User: The target is the ribosomal processing cysteine protease Prp from Ruminococcus: MTKVDFLLHDGLITGFTITDHAEYGEEGSDILCAAISSAAYMTVNTITDILGIVVGVEVKDGYMEVKLEEEDAPKAKTILDGFQLHIQGLKEEYDEFIKIKISEV

The starting nanobody, numbered sequentially, is: EVQLVESGGGLVQPGGSLRLSCVGSGRDFRIIGAGWYRQAPGQEPEFLARIGVRGRTTYADSVKGRFTISRDLAKSTVYLQMDYLKPEDTAVYYCNALFLYSDDDAWGQGTQVTVSS

Predicted structure:
């Protein structure tokens, strides 16, 4: 089960974490892990390389964390909202394999 | 704060039609998934229809072919078109919706539908 936690402050996504990711060997979960990873990297690369925003990124086995400075969150609102919507759509199709949490920070 | 308000209920003769609306309002305006339920007095709530994040619809067997769920994302509104109404459809109808930035569904207060001669 992959957990995606969206960090929210004053109505804006300021970051996200992905945990318990990349468990192989179950039918459907390998494809889902790849889909989540692809969307997450597209999100981060758009923020860093297209929008020019410095973000805190930590990646390790089965774990990814992305954090923006509070002042930068409005600049990345569109792509971060799009990422959340995308993950909600994946959860609808793969409900037993994704847990979504919204955390106020 | 996010709120849902149902409307369009009322009294209708058997065989008639009604269109229920459920309007979302508040700071987070985007309904990303929604459903309709009904409850008659003394009964458990009954699932009727759901429209998902990607627009996929599902219906309870009891209403399939008679009820149609739809949405207008620009207006944050979900609809339930109810055709060929029967006395058994008499109930309070509730919408629920999942909003962007929420991990739980929100619920409306309900609208009464009465099908009677």

Model: All structures and binding effects here are model predictions, not experimental findings.

User: I'm planning G to D at position 52 and R to V at 56 in CDR2, plus S to I at 102 in CDR3. G52 grazes the target's E92, R56 its E93, and S102 its Q84, Q88 and I102. What happens to predicted binding?

Model: It decreases, so the starting design remains the reference. The mutant has no reliable pose, and such faint original contacts don't explain the loss.

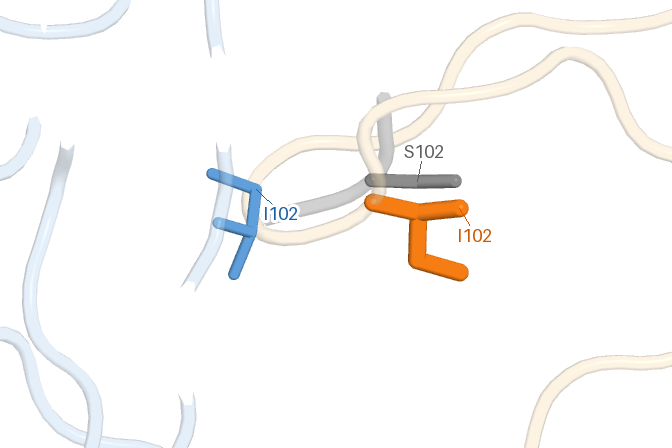
S to I at binder position 102 beside target I102, with the old side chain gray, the new one orange and target residues blue. Dashes in these pictures mark polar contacts in a single prediction; the description keeps to bonds found in a majority of the models.

User: In CDR3, L100 rests against target D81 and Q84. Y101 touches target L8, I13 and D81, and hydrogen-bonds to K77, D81 and, through backbone, Q84. Is a mutant with L to V at 100 and Y to W at 101 predicted to bind worse?

Model: Yes, far worse, with no dependable placement. Valine shortens the reach and tryptophan replaces a hydroxyl-bearing ring with a bulkier one; either could spoil the fit.

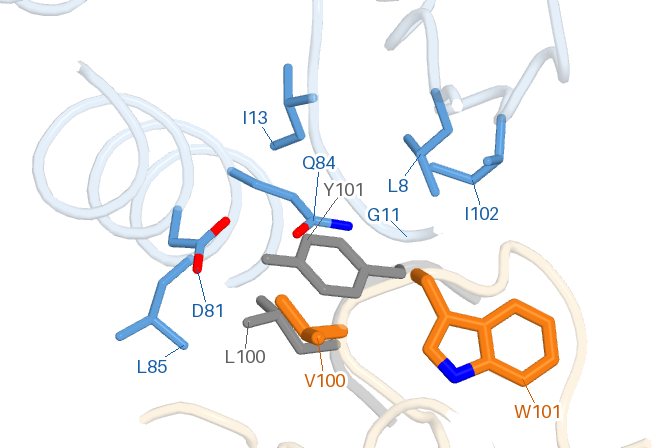
L to V at 100 and Y to W at 101, with target L8, I13, D81 and Q84.

User: What's the verdict on L to P at 98, L to W at 100 and D to S at 103? L98 brushes target Q88, L100 meets D81 and Q84, and D103 lies against target I102, hydrogen-bonding to its backbone.

Model: Unfavourable, with weaker predicted binding and an uncertain pose. Proline might distort CDR3, tryptophan might crowd the target helix, or serine might fall short of the target strand.

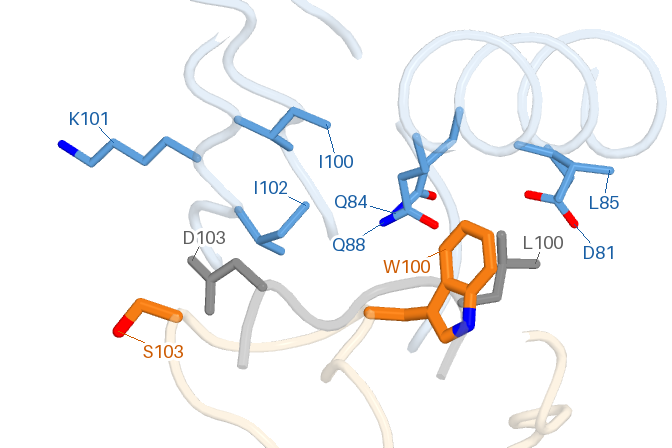
L to W at 100 and D to S at 103, with target D81, Q84 and I102.

User: Would Y to F at 101 alone be expected to raise or lower binding? The tyrosine hydrogen-bonds to target K77 and D81.

Model: Lower it, most likely. No clear pose emerges. Only the hydroxyl is removed, which suggests this site wants a polar tip as well as nonpolar contact.

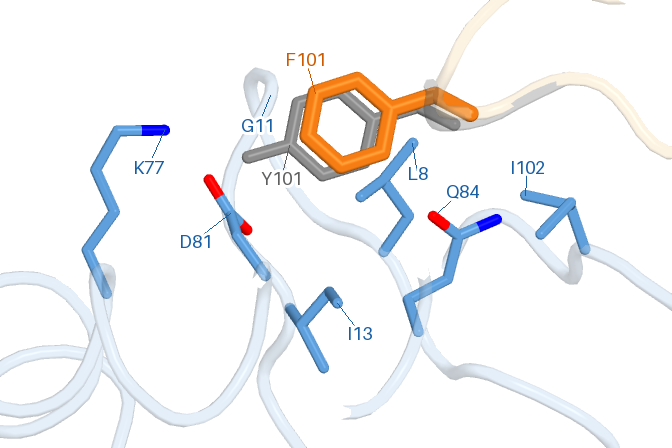
Y to F at 101, with target L8, I13, K77 and D81.

User: Next come F to Y at 29 in CDR1, Y to R at 101 and D to E at 104. Only Y101 has steady contacts, including target L8, I13, K77 and D81. What happens to predicted binding?

Model: It increases, and this mutant becomes the reference. R101 lies along target L8 and I13, forms a salt bridge with D81, and hydrogen-bonds to Q84 and the G11 backbone, though it nears the like-charged K77. Binder L100 gains a backbone hydrogen bond to target Q88, while D103 loses its bond to target I102. Y29 and E104 make no lasting contact. Arginine plausibly suits this part greasy, part acidic site, but its contribution isn't isolated.

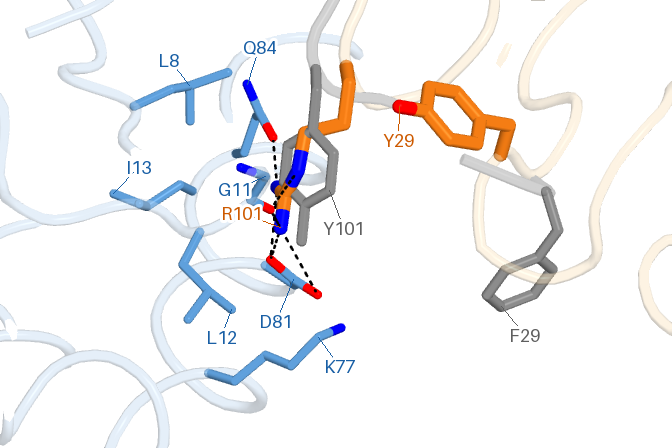
Y to R at 101 and F to Y at 29, with target L8, G11, I13, K77, D81 and Q84.

User: L100 now nestles against target D81, Q84 and L85, with that backbone bond to Q88. Is L to Q at 100 predicted to be worse than the reference?

Model: Yes, much worse, and the model can't place the mutant with confidence. Glutamine is similar in size but polar, so leucine's hydrophobic fit against the helix probably matters.

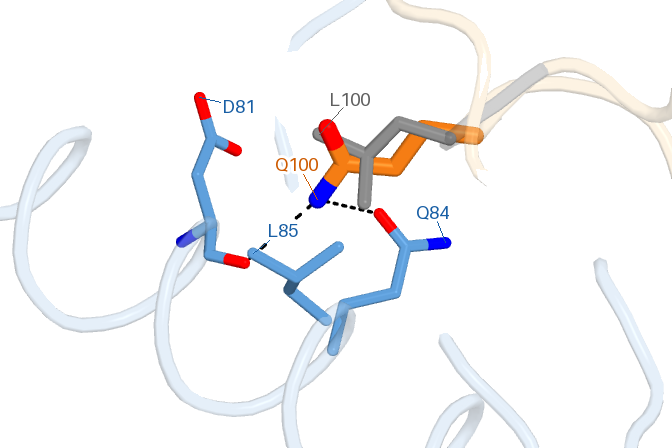
L to Q at 100, with target D81, Q84 and L85.

User: What's the verdict on D to E at 103? The aspartate currently just leans on target I102.

Model: Favourable: predicted binding improves, making this the reference. E103 touches target K101 and I102 and restores the hydrogen bond to the I102 backbone, although binder R54 loses contact with target G89. The extra methylene probably helps the carboxylate reach the strand.

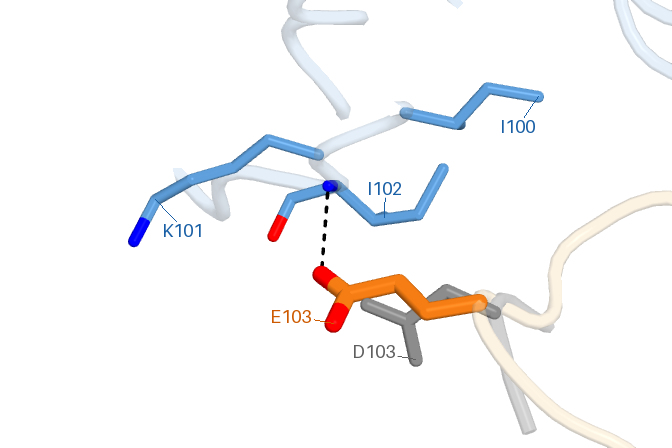
D to E at 103, with target I100, K101 and I102.

User: Would R to K at 54 with R to H at 101 be expected to raise or lower binding? R54 has a salt bridge with target E93, and R101 spans target L8, G11, I13, D81 and Q84.

Model: Lower it, most likely. K54 keeps its salt bridge. H101 touches target L8 and hydrogen-bonds to D81 and Q84, but gives up I13, G11 and the salt bridge. Binder L100 also loses its bond to target Q88. The shorter, mostly neutral histidine is the likelier cause.

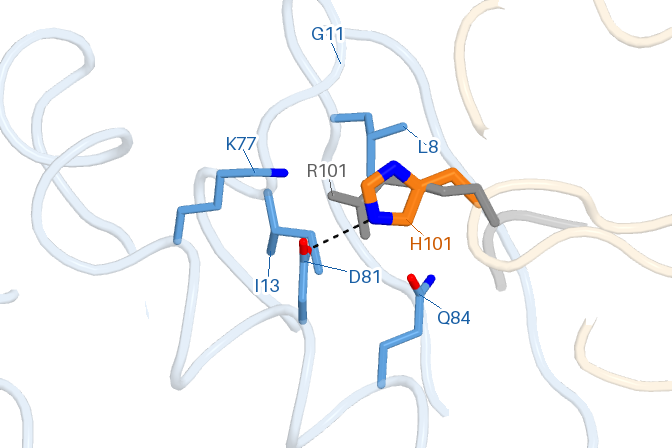
R to H at 101, with target L8, G11, I13, D81 and Q84.

User: Suppose I combine L to H at 98 with L to Q at 100. L98 skims target Q88, and L100 sits against D81, Q84 and L85. What happens to predicted binding?

Model: It drops sharply. H98 still only skims Q88. Q100 makes hydrogen bonds involving backbone with target D81, Q84 and Q88 but leaves L85, and binder S102 loses its backbone bond to Q88. Binder V53 and R54 pick up contacts with target Q88 and G89. Added polar bonds apparently can't replace leucine's packing.

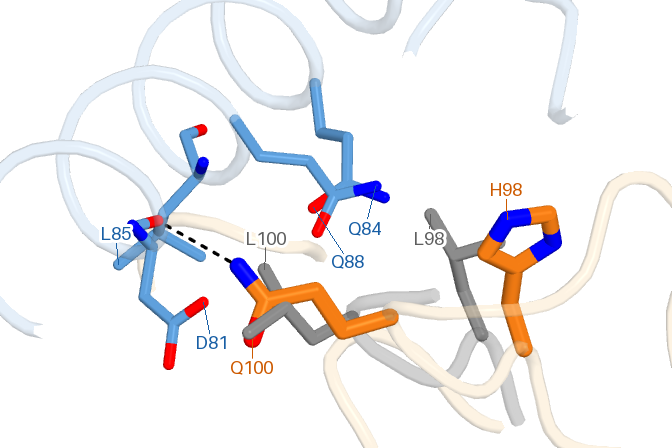
L to Q at 100 and L to H at 98, with target D81, Q84, L85 and Q88.

User: Is R back to Y at 101, with S to L at 102, predicted to be worse than the reference? R101 pairs with target D81, and S102 has a backbone hydrogen bond to Q88.

Model: Yes, worse. Y101 touches target L8 and I13 and hydrogen-bonds to K77 and D81, without the salt bridge or the bonds to G11 and Q84. L102 only glances off target Q88 and I102. Binder L100 loses target L85 and its Q88 bond, though V53 gains contact with both. Either mutation could be loosening CDR3.

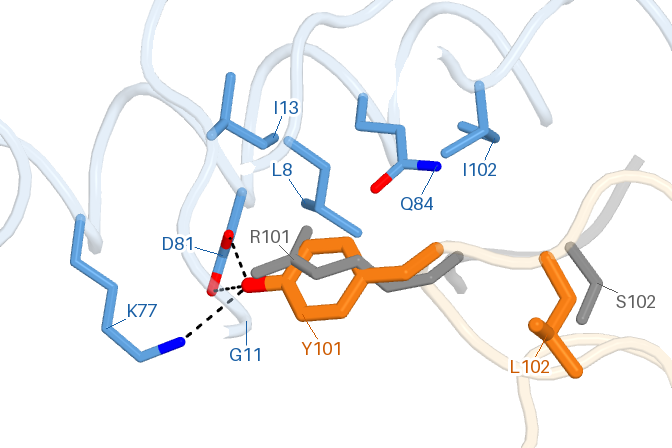
R to Y at 101 and S to L at 102, with target G11, K77, D81, Q84 and I102.

User: What's the verdict on R to K at 101 alone? Besides pairing with target D81, the arginine touches L8 and I13 and bonds to G11 and Q84.

Model: Unfavourable, with weaker predicted binding. K101 keeps most of those contacts, including the salt bridge, but its Q84 bond now involves backbone. Binder L100 and S102 lose their bonds to target Q88, while V53 and R54 gain some packing. Charge alone seems insufficient; arginine's broad guanidinium may hold the loop in better register.

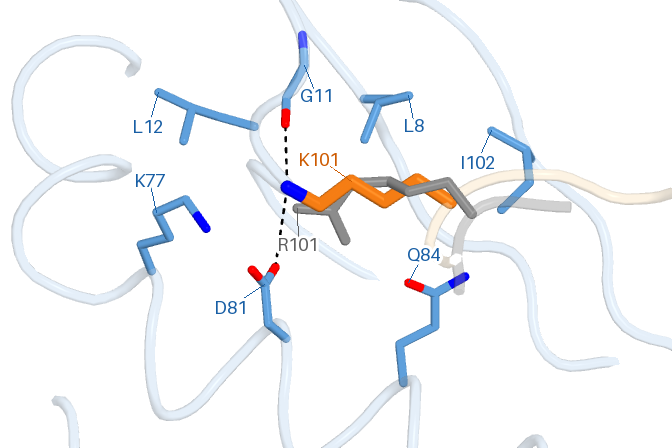
R to K at 101, with target L8, G11, K77, D81 and Q84.

User: Would R to W at 56, F to L at 99 and S to N at 102 be expected to raise or lower binding? R56 has no stable contact, F99 grazes target Q88, and S102 bonds to it through backbone.

Model: Lower it considerably, most likely, and no convincing pose is found. The contacts offer little explanation, though CDR3 may change shape.

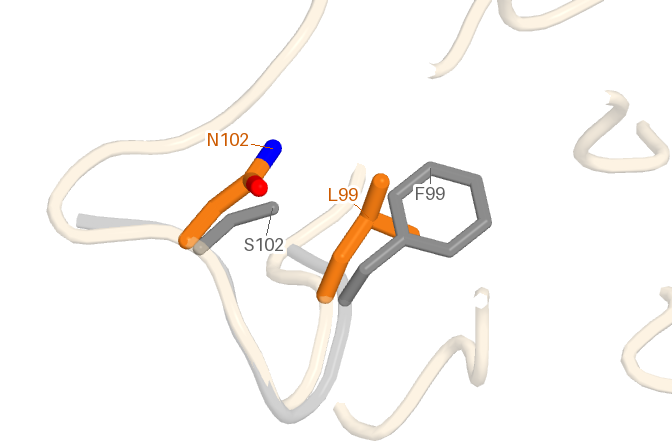
S to N at 102 and F to L at 99, with no target residue close enough to draw.

User: I'm considering D to G at 28 and G to S at 33, both in CDR1. Neither residue touches the target consistently. What happens to predicted binding?

Model: It increases, and both mutations join the reference. G28 has no steady contact and S33 just brushes target E92. Elsewhere, binder Y29 gains a hydrogen bond to target K77, V53 gains contact with L85, and binder R30 no longer sits near the like-charged K77. The benefit looks indirect, perhaps from CDR1 settling differently, and can't be assigned to either mutation.

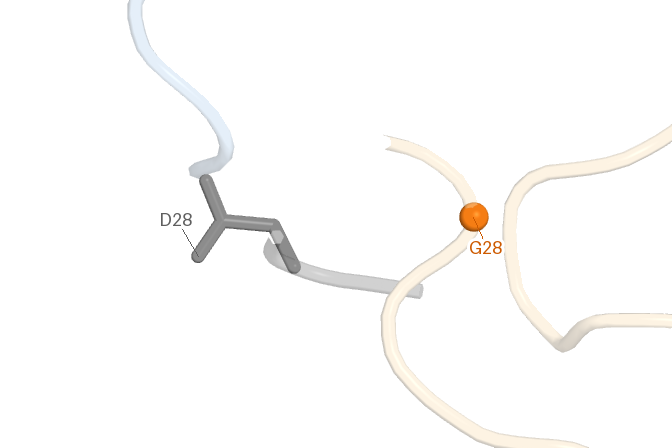
D to G at 28, with the old binder laid onto the new pose and no target residue close enough to draw.

User: V53 fits against target L85, Q88, G89 and E92, with a backbone bond to E92. F99 skims target Q88, and E103 holds K101 and I102. Is V to I at 53, F to K at 99 and E to R at 103 predicted to be worse?

Model: Yes, far worse, with no trustworthy pose. Isoleucine may crowd the helix, lysine may unsettle CDR3, or arginine may be repelled by target K101.

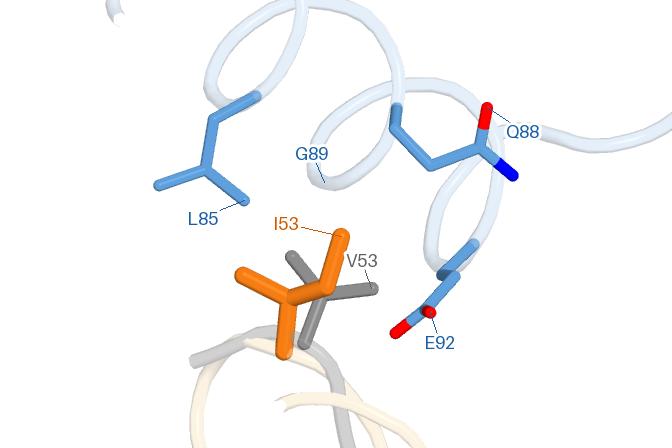
V to I at 53, with target L85, Q88, G89 and E92.

User: What's the verdict on Y to F at 29 with S to L at 33? Y29 hydrogen-bonds to target K77, and S33 lightly touches E92.

Model: Strongly unfavourable, with much weaker predicted binding and an unresolved pose. Phenylalanine lacks the hydroxyl for K77, and leucine may be too bulky at 33; either could be responsible.

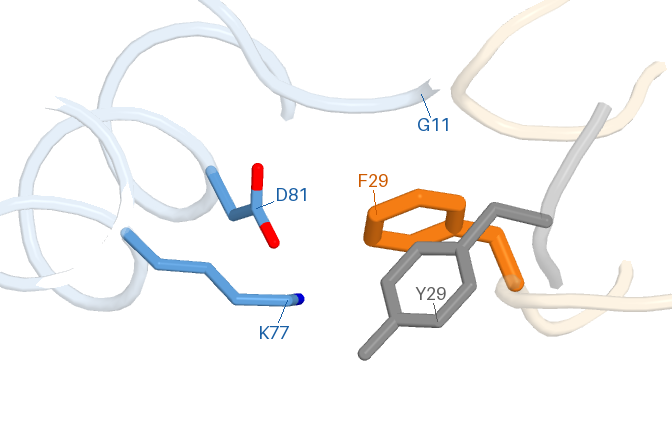
Y to F at 29, with target G11, K77 and D81.

User: Would G to L at 52 with E to W at 103 be expected to raise or lower binding? G52 grazes target E92, while E103 touches target K101 and bonds to the I102 backbone.

Model: Lower it greatly, most likely. The model settles on no firm pose. Leucine may not fit where glycine sits, and tryptophan removes the carboxylate that reaches the strand.

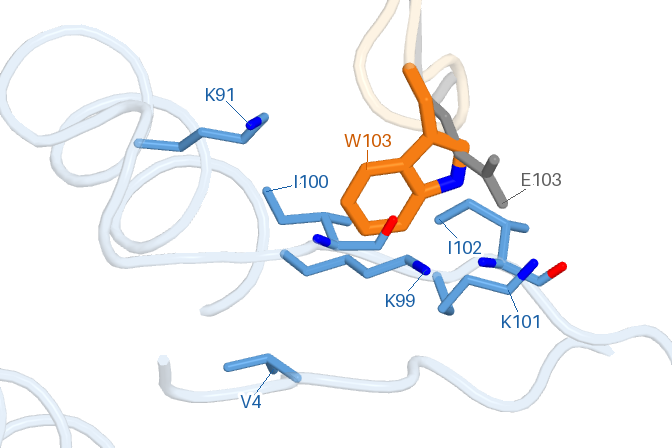
E to W at 103, laid onto the earlier design's pose, with target K99, I100, K101 and I102.

User: Which design comes out best, and what does this target want?

Model: The best carries D to G at 28, F to Y at 29, G to S at 33, Y to R at 101, and D to E at both 103 and 104. It has a confidently modelled interface and is predicted to bind far better than the start: EVQLVESGGGLVQPGGSLRLSCVGSGRGYRIISAGWYRQAPGQEPEFLARIGVRGRTTYADSVKGRFTISRDLAKSTVYLQMDYLKPEDTAVYYCNALFLRSEEDAWGQGTQVTVSS

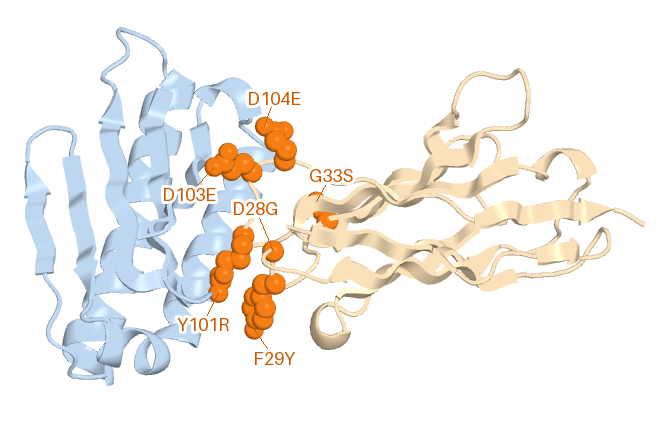
The whole final complex, with the target pale blue, the binder pale orange and the changed side chains as orange spheres.

The predictions favor an interface centred on CDR3. Binder position 100 wants hydrophobic leucine against target D81, Q84 and L85. Position 101 does best with arginine, which covers target L8 and I13 while pairing with D81. Position 103 prefers glutamate to aspartate, probably for reaching the target's I102 backbone.

Around that core, binder I32 and V53 supply nonpolar contact with target L85 and Q88, R54 pairs with E93, Y29 bonds to K77, and S102 makes a backbone bond to Q88.

The predictions argue most directly against glutamine at binder position 100 and lysine or phenylalanine at 101. Larger residues at 52 and 102, leucine at 33, and arginine or tryptophan at 103 also look risky, though they appear only alongside other mutations.